# Substitutions in a minibinder against a HicB-like antitoxin

The target is a bacterial protein containing a HicB-like antitoxin domain.

Target sequence: MEIDFTTQIWKEGKMYVSYAKELDVSSCGKTIKEAKKNLIEAVECFLETAEEMGTLDQILEEAGFMKKRNVWKSPQVISMEKTRIAIPG

Starting binder sequence: MSEDKRERRQEKIDHLLDNIEELVRENATTEAEKEVADELIELIDEFKEQSRRGRDVLGILEEVYERFKEQRHPFPHAFSMIKNLYRLAA

Backbone model:
């Protein structure tokens, strides 16, 4: 089974942090490539565990994936941007 | 077959825990942060050792998460990484 997900990577100190947005899974590495590789491994572990527990379909549906013809389709990402607001106080 | 699957999952969890230790170690810059990092690393190492002694891997992650949550620390993403795996134990 194949699924896709959106990856966000940012630098935190000396490390790069990676995040699978739709699944709320994080990982890290010393390089961008390593952080992405480690994120894939973390997502694999997460989904494999959910499949073993029998909760995979529920988790994917709650994350916004849609099952069509036995294939899970991720939510469509239209835009990613930083938005600025001022907090009172 | 199921034993091979559990062994692969265990290997991935061990890699995750190693990555968390590395994140914490590399991001600790002040002496106070280094003290917290050392405590968290010792906690994670303790639970990796318990896993080698046959404790359930998901139970190990739950204990790491709970102790990690109780400590005040500057490593929110290390905490998030543990939390995601722990979500599956609930």
């Amino acid at each position: 089974m194949e699924i896709d997900f959106t990856t966000q990577i940012w630098k935190e100190g000396k490390m790069y942090v990676s995040y699978a947005k739709e699944l709320d899974v994080s990982s890290c590495g010393k390089t961008i490539k390593e952080a992405k590789k480690n994120l894939i491994e973390a997502v694999e572990c997460f989904l494999e565990t959910a499949e073993e527990m029998g909760t995979l379909d529920q988790i994917l549906e709650e994350a916004g994936f849609m099952k069509k013809r036995n294939v899970w389709k991720s939510p469509q990402v239209i835009s990613m941007e930083k938005t600025r607001i001022a907090i009172p106080g | 077959m199921s034993e091979d699957k559990r062994e692969r999952r265990q290997e991935k969890i061990d890699h995750l825990l190693d990555n968390i230790e590395e994140l914490v170690r590399e991001n600790a810059t002040t002496e106070a942060e280094k003290e917290v990092a050392d405590e968290l690393i010792e906690l994670i190492d303790e639970f990796k050792e318990q896993s080698r002694r046959g404790r359930d891997v998901l139970g190990i992650l739950e204990e790491v998460y709970e102790r990690f949550k109780e400590q005040r620390h500057p490593f929110p993403h290390a905490f998030s990484m543990i939390k995601n795996l722990y979500r599956l134990a609930a």

All structures described here, and all gains, losses and neutral effects, are computational estimates rather than measurements.

## Round 1: Lys5Leu, Glu22Ser and Leu23Phe

Together, Lys5Leu, Glu22Ser and Leu23Phe in binder helix 1 are predicted to be neutral. The starting design has no reliable placement on the target. In the variant, Phe23 rests against target Met15, Val17 and Cys28, Ser22 grazes target Met15 and Lys30, and Leu5 finds no lasting partner. The starting design is retained.

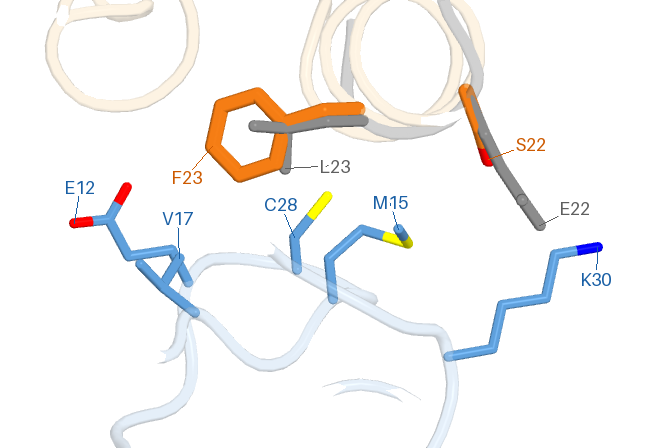
Leu23Phe and Glu22Ser near target Met15, Val17, Cys28 and Lys30, with old side chains gray, new ones orange and target residues blue. Dashes in these pictures mark polar contacts in a single prediction; the discussion ignores those that don't recur across predictions.

## Round 2: Arg9Lys, Glu22Arg and Glu26His

The helix 1 substitutions Arg9Lys, Glu22Arg and Glu26His are also predicted to be neutral. Removing two acidic side chains leaves the binder's placement unresolved, and the set is dropped.

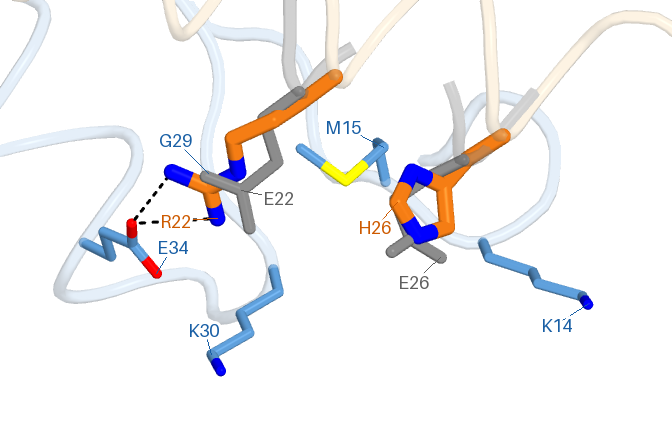
Glu22Arg and Glu26His near target Lys14, Met15 and Lys30.

## Round 3: Asn27Leu

For Asn27Leu in helix 1, the prediction is neutral. The leucine lies against target Glu12, whose charge it cannot complement, and the starting design stands.

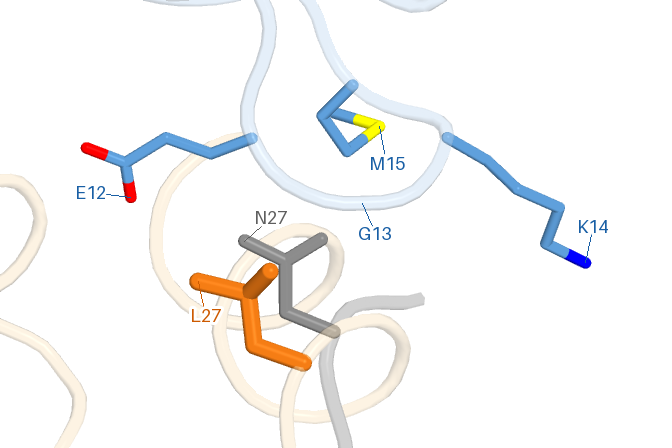
Asn27Leu beside target Glu12, Gly13 and Lys14.

## Round 4: Leu17Val, Tyr65Arg and Asn84Val

Combining Leu17Val, Tyr65Arg and Asn84Val is predicted to be strongly beneficial. The binder now has a defined placement, with Val84 in helix 4 meeting target strand residue Val25, a plausible hydrophobic match. Val17 in helix 1 and Arg65 in helix 3 make no persistent target contact but might act through the fold, so no single substitution can be credited. All three are carried forward.

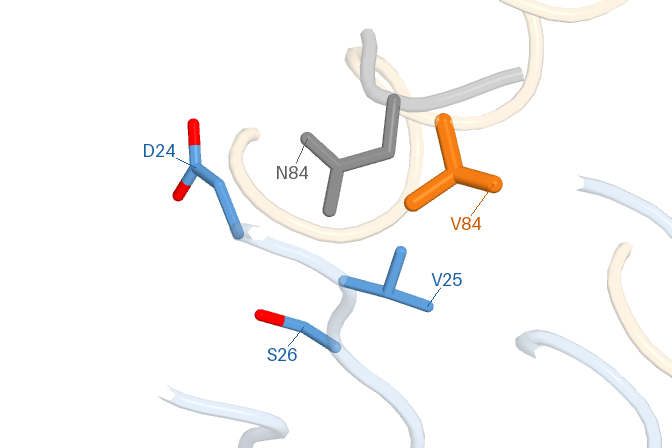
Asn84Val beside target Asp24, Val25 and Ser26.

## Round 5: His77Ser

His77Ser in helix 4 is predicted to be beneficial. Histidine hydrogen-bonds to target Trp10 and Glu12 and touches Val17. Serine keeps the Glu12 bond and the Val17 contact but releases Trp10, while binder Asn27 loses its hold on target Glu12. A smaller polar group may fit this strand surface more easily, although the contacts alone do not explain the gain. Ser77 joins the best design so far.

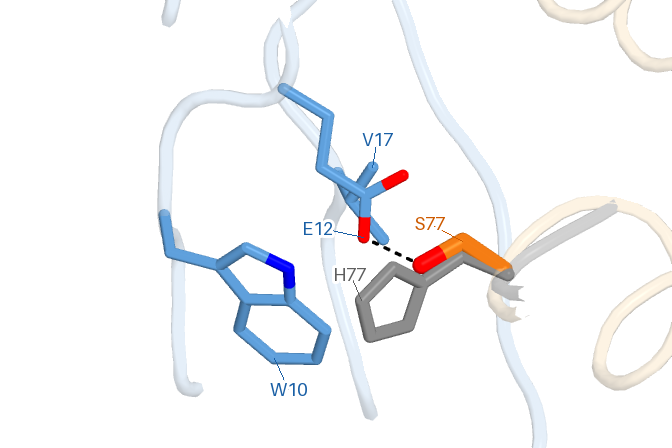
His77Ser with target Trp10, Glu12 and Val17.

## Round 6: Ser77Val

A deleterious effect is predicted for Ser77Val. Valine touches target Glu12 and Val17 but lacks the hydroxyl that bonds to the glutamate. That loss probably outweighs a new hydrogen bond between binder Ser80 and target Ser26, and serine stays.

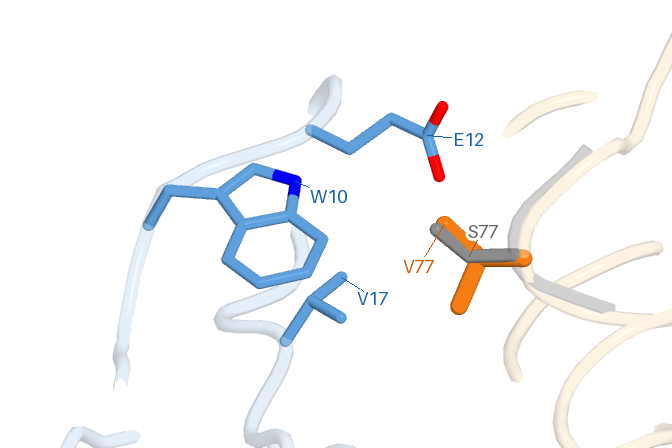
Ser77Val with target Trp10, Glu12 and Val17.

## Round 7: Glu26Gln

Glu26Gln in helix 1 is predicted to be neutral and is not adopted. Both side chains lean on target Met15, suggesting that this contact does not need the charge.

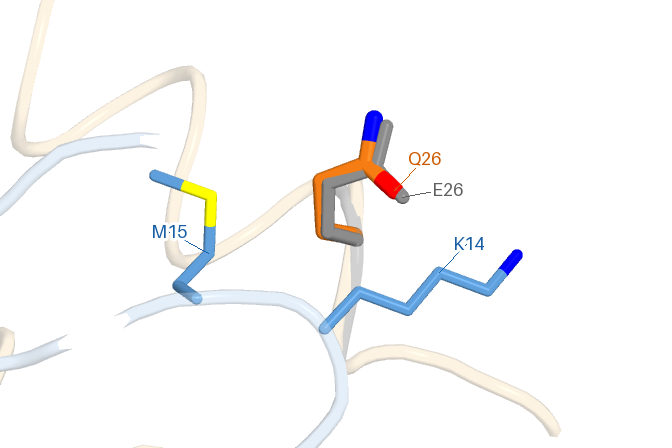
Glu26Gln near target Lys14 and Met15.

## Round 8: Lys12Gln

In helix 1, Lys12Gln is predicted to be deleterious. Lysine forms salt bridges with Glu44 and Glu48 on a target helix. Glutamine preserves the packing against target Glu41 and Cys45 but forfeits both bridges, and binder His15 loses its hydrogen bond to Glu41. Although binder Arg8 now pairs with target Glu48, this acidic patch appears to favor a positive charge at binder position 12. Lysine is kept.

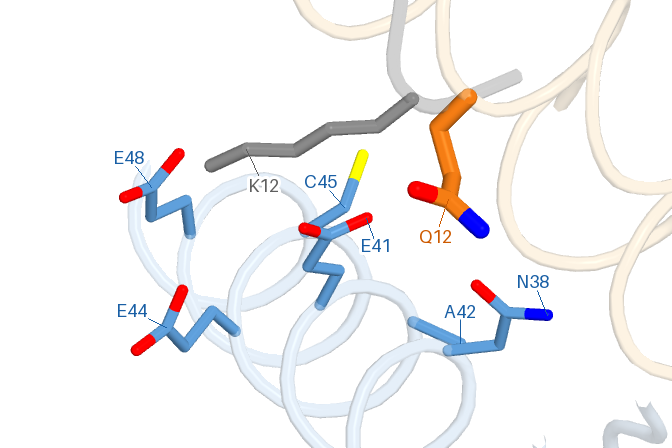
Lys12Gln facing target Glu41, Glu44, Cys45 and Glu48.

## Round 9: Leu88Lys

Leu88Lys in helix 4 is predicted to be strongly deleterious. Leucine nestles against target Cys45, Phe46 and Thr49, whereas lysine only brushes Thr49. A charge is probably ill suited to this largely nonpolar patch. New contacts elsewhere, including a salt bridge from binder Arg9 to target Glu52, do not compensate, and leucine remains.

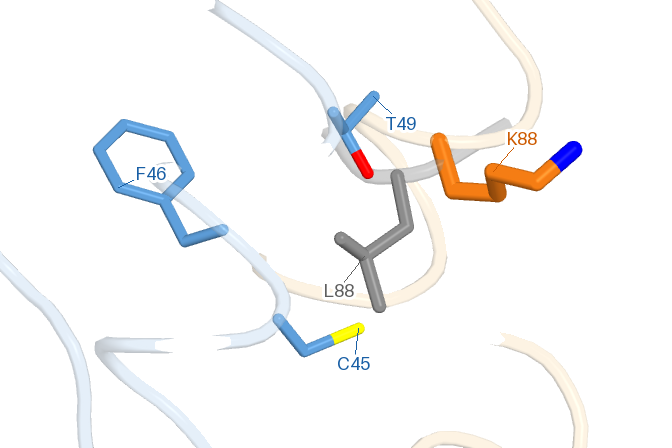
Leu88Lys with target Cys45, Phe46 and Thr49.

## Round 10: Ala90Glu

At the binder's C terminus, Ala90Glu is predicted to be neutral. Either residue scarcely reaches target Met53, consistent with a peripheral position, and alanine is retained.

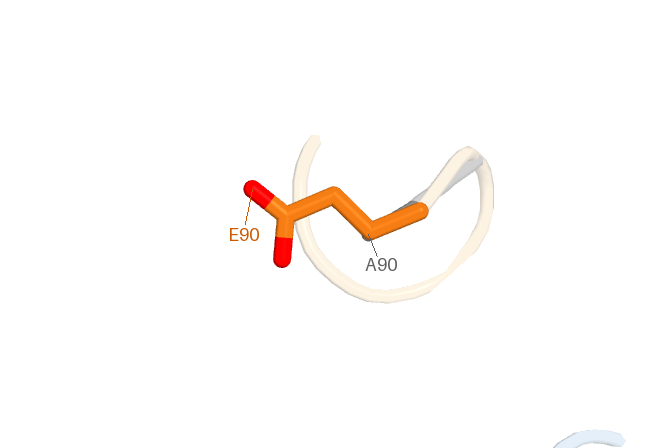
Ala90Glu, with no target residue near enough to be drawn.

## Round 11: Arg87Leu

The prediction for Arg87Leu in helix 4 is deleterious. Both residues contact target Phe46, but only arginine hydrogen-bonds to the backbone of target Leu23 and Asp24. Losing these polar anchors likely explains the decline, and arginine stays.

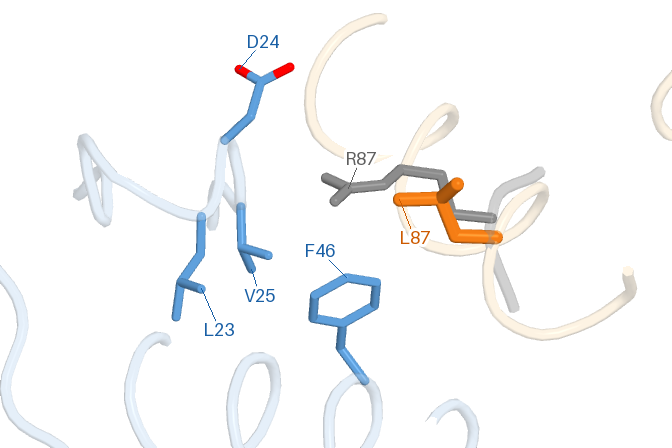
Arg87Leu near target Leu23, Asp24 and Phe46.

## Round 12: Lys12Asn, Arg87Phe and Leu88Asn

Jointly, Lys12Asn, Arg87Phe and Leu88Asn are predicted to be strongly deleterious. Phe87 spreads across target Phe46, Thr49, Ala50, Met53 and Ile59, and Asn88 hydrogen-bonds to target Thr49. However, the binder gives up the Lys12 salt bridges, the Arg87 bonds to the target backbone and much of the Leu88 packing. These losses echo earlier rounds, though their shares cannot be separated. The set is discarded.

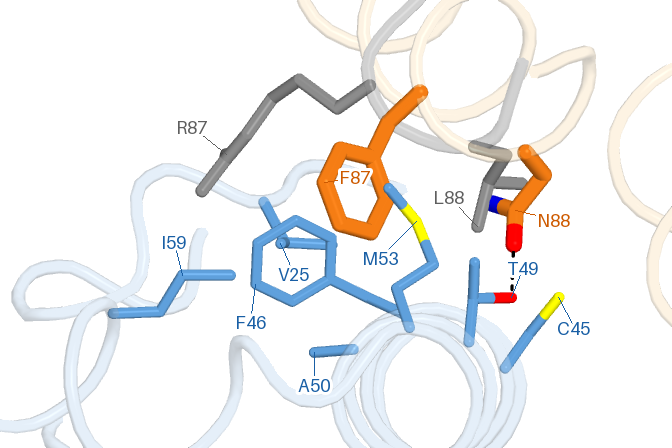
Arg87Phe and Leu88Asn among target Phe46, Thr49, Met53 and Ile59.

## Round 13: Arg9Ser, Leu16Gln and Ser77His

A strongly deleterious effect is predicted for Arg9Ser, Leu16Gln and Ser77His. Ser9 loses arginine's hydrogen bond to target Thr49, and His77 regains target Trp10, reversing the favorable step of round 5. Gln16 hydrogen-bonds to target Ser27 and the Ser26 backbone, where leucine only skims the surface, but these bonds may not repay the cost of removing an amide from water. None is kept.

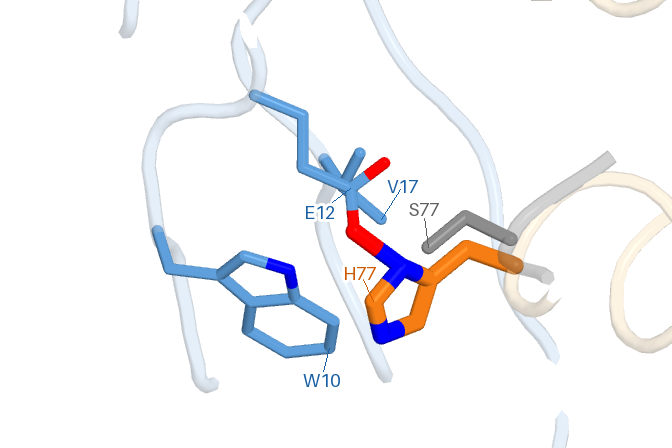
Ser77His with target Trp10, Glu12 and Val17.

## Round 14: Leu23Lys

Leu23Lys in binder helix 1 is predicted to be deleterious. Lysine trades leucine's contact with target Met15 for a salt bridge to Glu12 and contact with Cys28. Other interactions shift too, with binder Arg9 moving from target Thr49 to Glu52. Nonpolar contact with Met15 may be worth more than the new charge pairs, and leucine is retained.

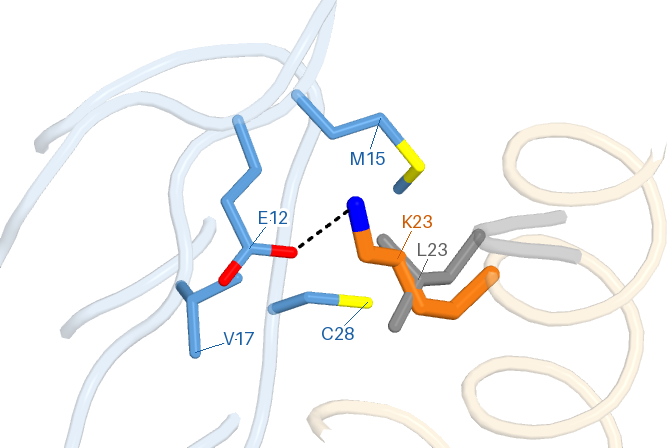
Leu23Lys near target Glu12, Met15 and Cys28.

## Round 15: Ile13Val, Leu23Lys and Leu88Phe

Ile13Val, Leu23Lys and Leu88Phe are predicted to be strongly deleterious in combination. Beforehand, Ile13 grazes target Cys45 and the leucines cover the target's Met15 and Phe46 patches. Afterwards the binder cannot be placed reliably, so no new contacts are available to explain the result. Leu23Lys, unfavorable alone, may contribute. The best design so far is unchanged.

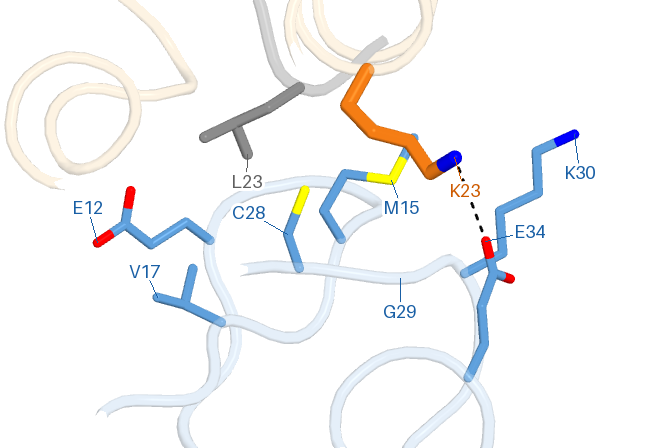
Leu23Lys with target Glu12, Met15, Cys28 and Lys30.

## Round 16: Ser77Asn, Ser80Arg and Met81Leu

In helix 4, Ser77Asn, Ser80Arg and Met81Leu are together predicted to be neutral. Asn77 keeps the hydrogen bond to target Glu12 and adds one to Trp10. Arg80 also reaches Trp10, whereas serine lies loosely beside target Ser26. Leu81 covers target Ser26, Ser27 and Cys28 as methionine does. Preserving the existing interactions may explain the tolerance, but the set is not adopted.

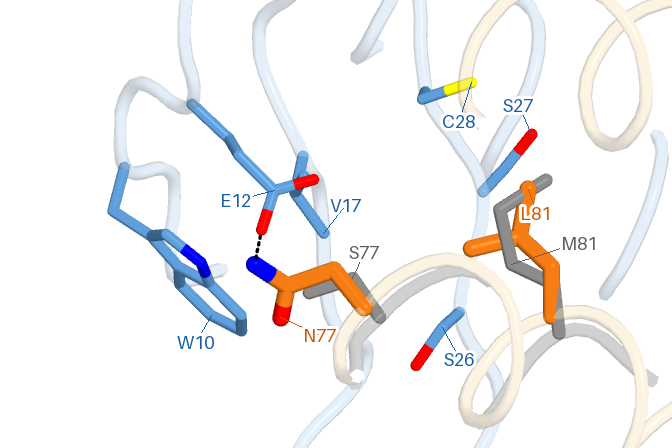
Ser77Asn and Met81Leu near target Trp10, Glu12, Ser26 and Cys28.

## Round 17: Lys5Phe, Ser77Arg and Met81Trp

For Lys5Phe, Ser77Arg and Met81Trp, the prediction is strongly deleterious. Phe5 extends lysine's faint contact with target Glu52 to Glu48 and Thr49, and Arg77 forms a salt bridge with target Glu12. Trp81 also bonds to Glu12 but leaves the target's Ser26–Cys28 strand, while binder Glu22 and Glu26 lose target Met15. The bulkier side chains may displace the binder, and all three are dropped.

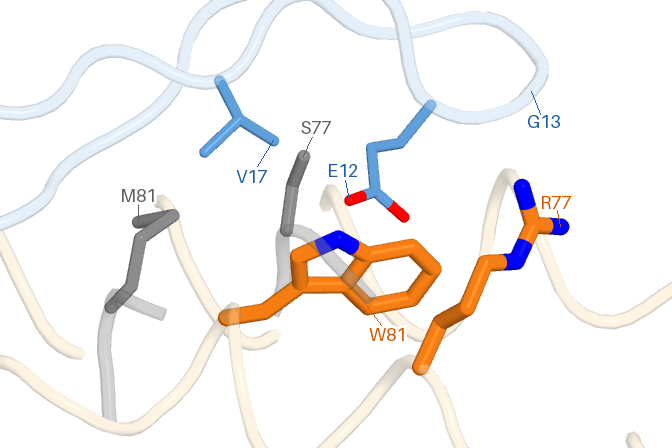
Met81Trp and Ser77Arg near target Glu12, Gly13 and Val17, with the old binder superposed on the new pose.

## Round 18: Leu16Ile

Leu16Ile in helix 1 is predicted to be beneficial and is kept. Leucine hardly reaches target Ser26 and Ser27, whereas isoleucine settles against Ala42 and Cys45 on the target helix, perhaps because it branches closer to the backbone. Binder Ser80 gains a hydrogen bond to target Ser26, and binder Val84 takes over from Leu88 against target Phe46.

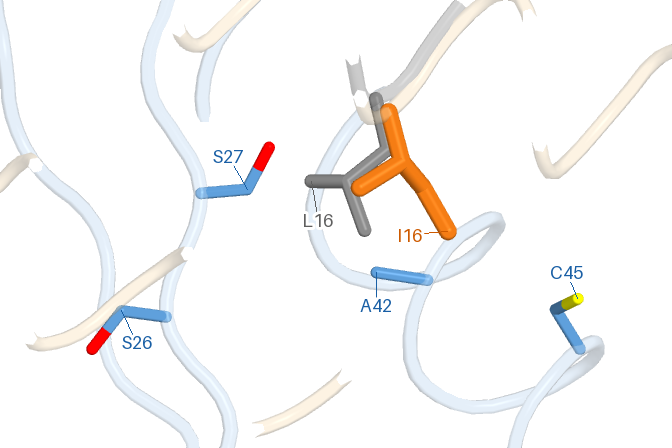
Leu16Ile among target Ser26, Ser27, Ala42 and Cys45.

## Leu16Ile, Leu17Val, Tyr65Arg, His77Ser and Asn84Val combined

The best design overall carries these five substitutions, which together are predicted to be strongly beneficial relative to the start, and its interface is modelled with confidence.

Final binder sequence: MSEDKRERRQEKIDHIVDNIEELVRENATTEAEKEVADELIELIDEFKEQSRRGRDVLGILEEVRERFKEQRHPFPSAFSMIKVLYRLAA

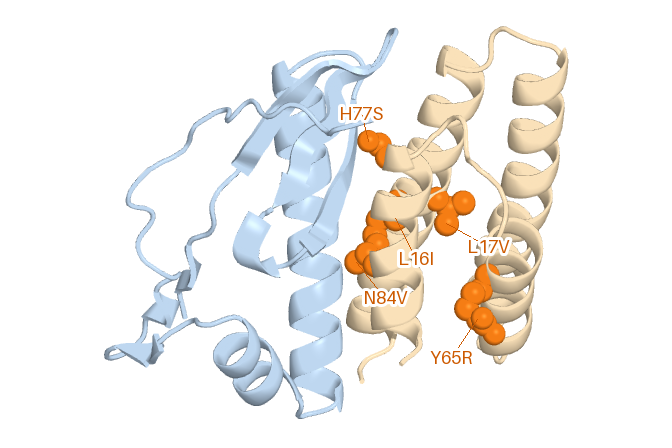
The whole final complex, with the target pale blue, the binder pale orange and side chains that differ from the start as orange spheres.

The predictions favor a binder that presents compact nonpolar side chains on helices 1 and 4. Binder Ile16 meets target Ala42 and Cys45, binder Leu23 covers target Met15, and binder Leu88 sits against target Cys45 and Thr49. Binder Met81 lies along the target's Ser26–Cys28 strand and binder Val84 against target Val25 and Phe46, although neither position is tested alone.

Around this core, they favor specific polar anchors on the binder: a positive Lys12 for target Glu44 and Glu48, Arg87 for the target backbone at Leu23 and Asp24, and a small hydrogen-bonding residue at position 77 for target Glu12. They disfavor removing these anchors, placing lysine at binder position 23 or 88 and, less certainly, crowding binder positions 77 and 81 with bulky side chains, even when new contacts form in return.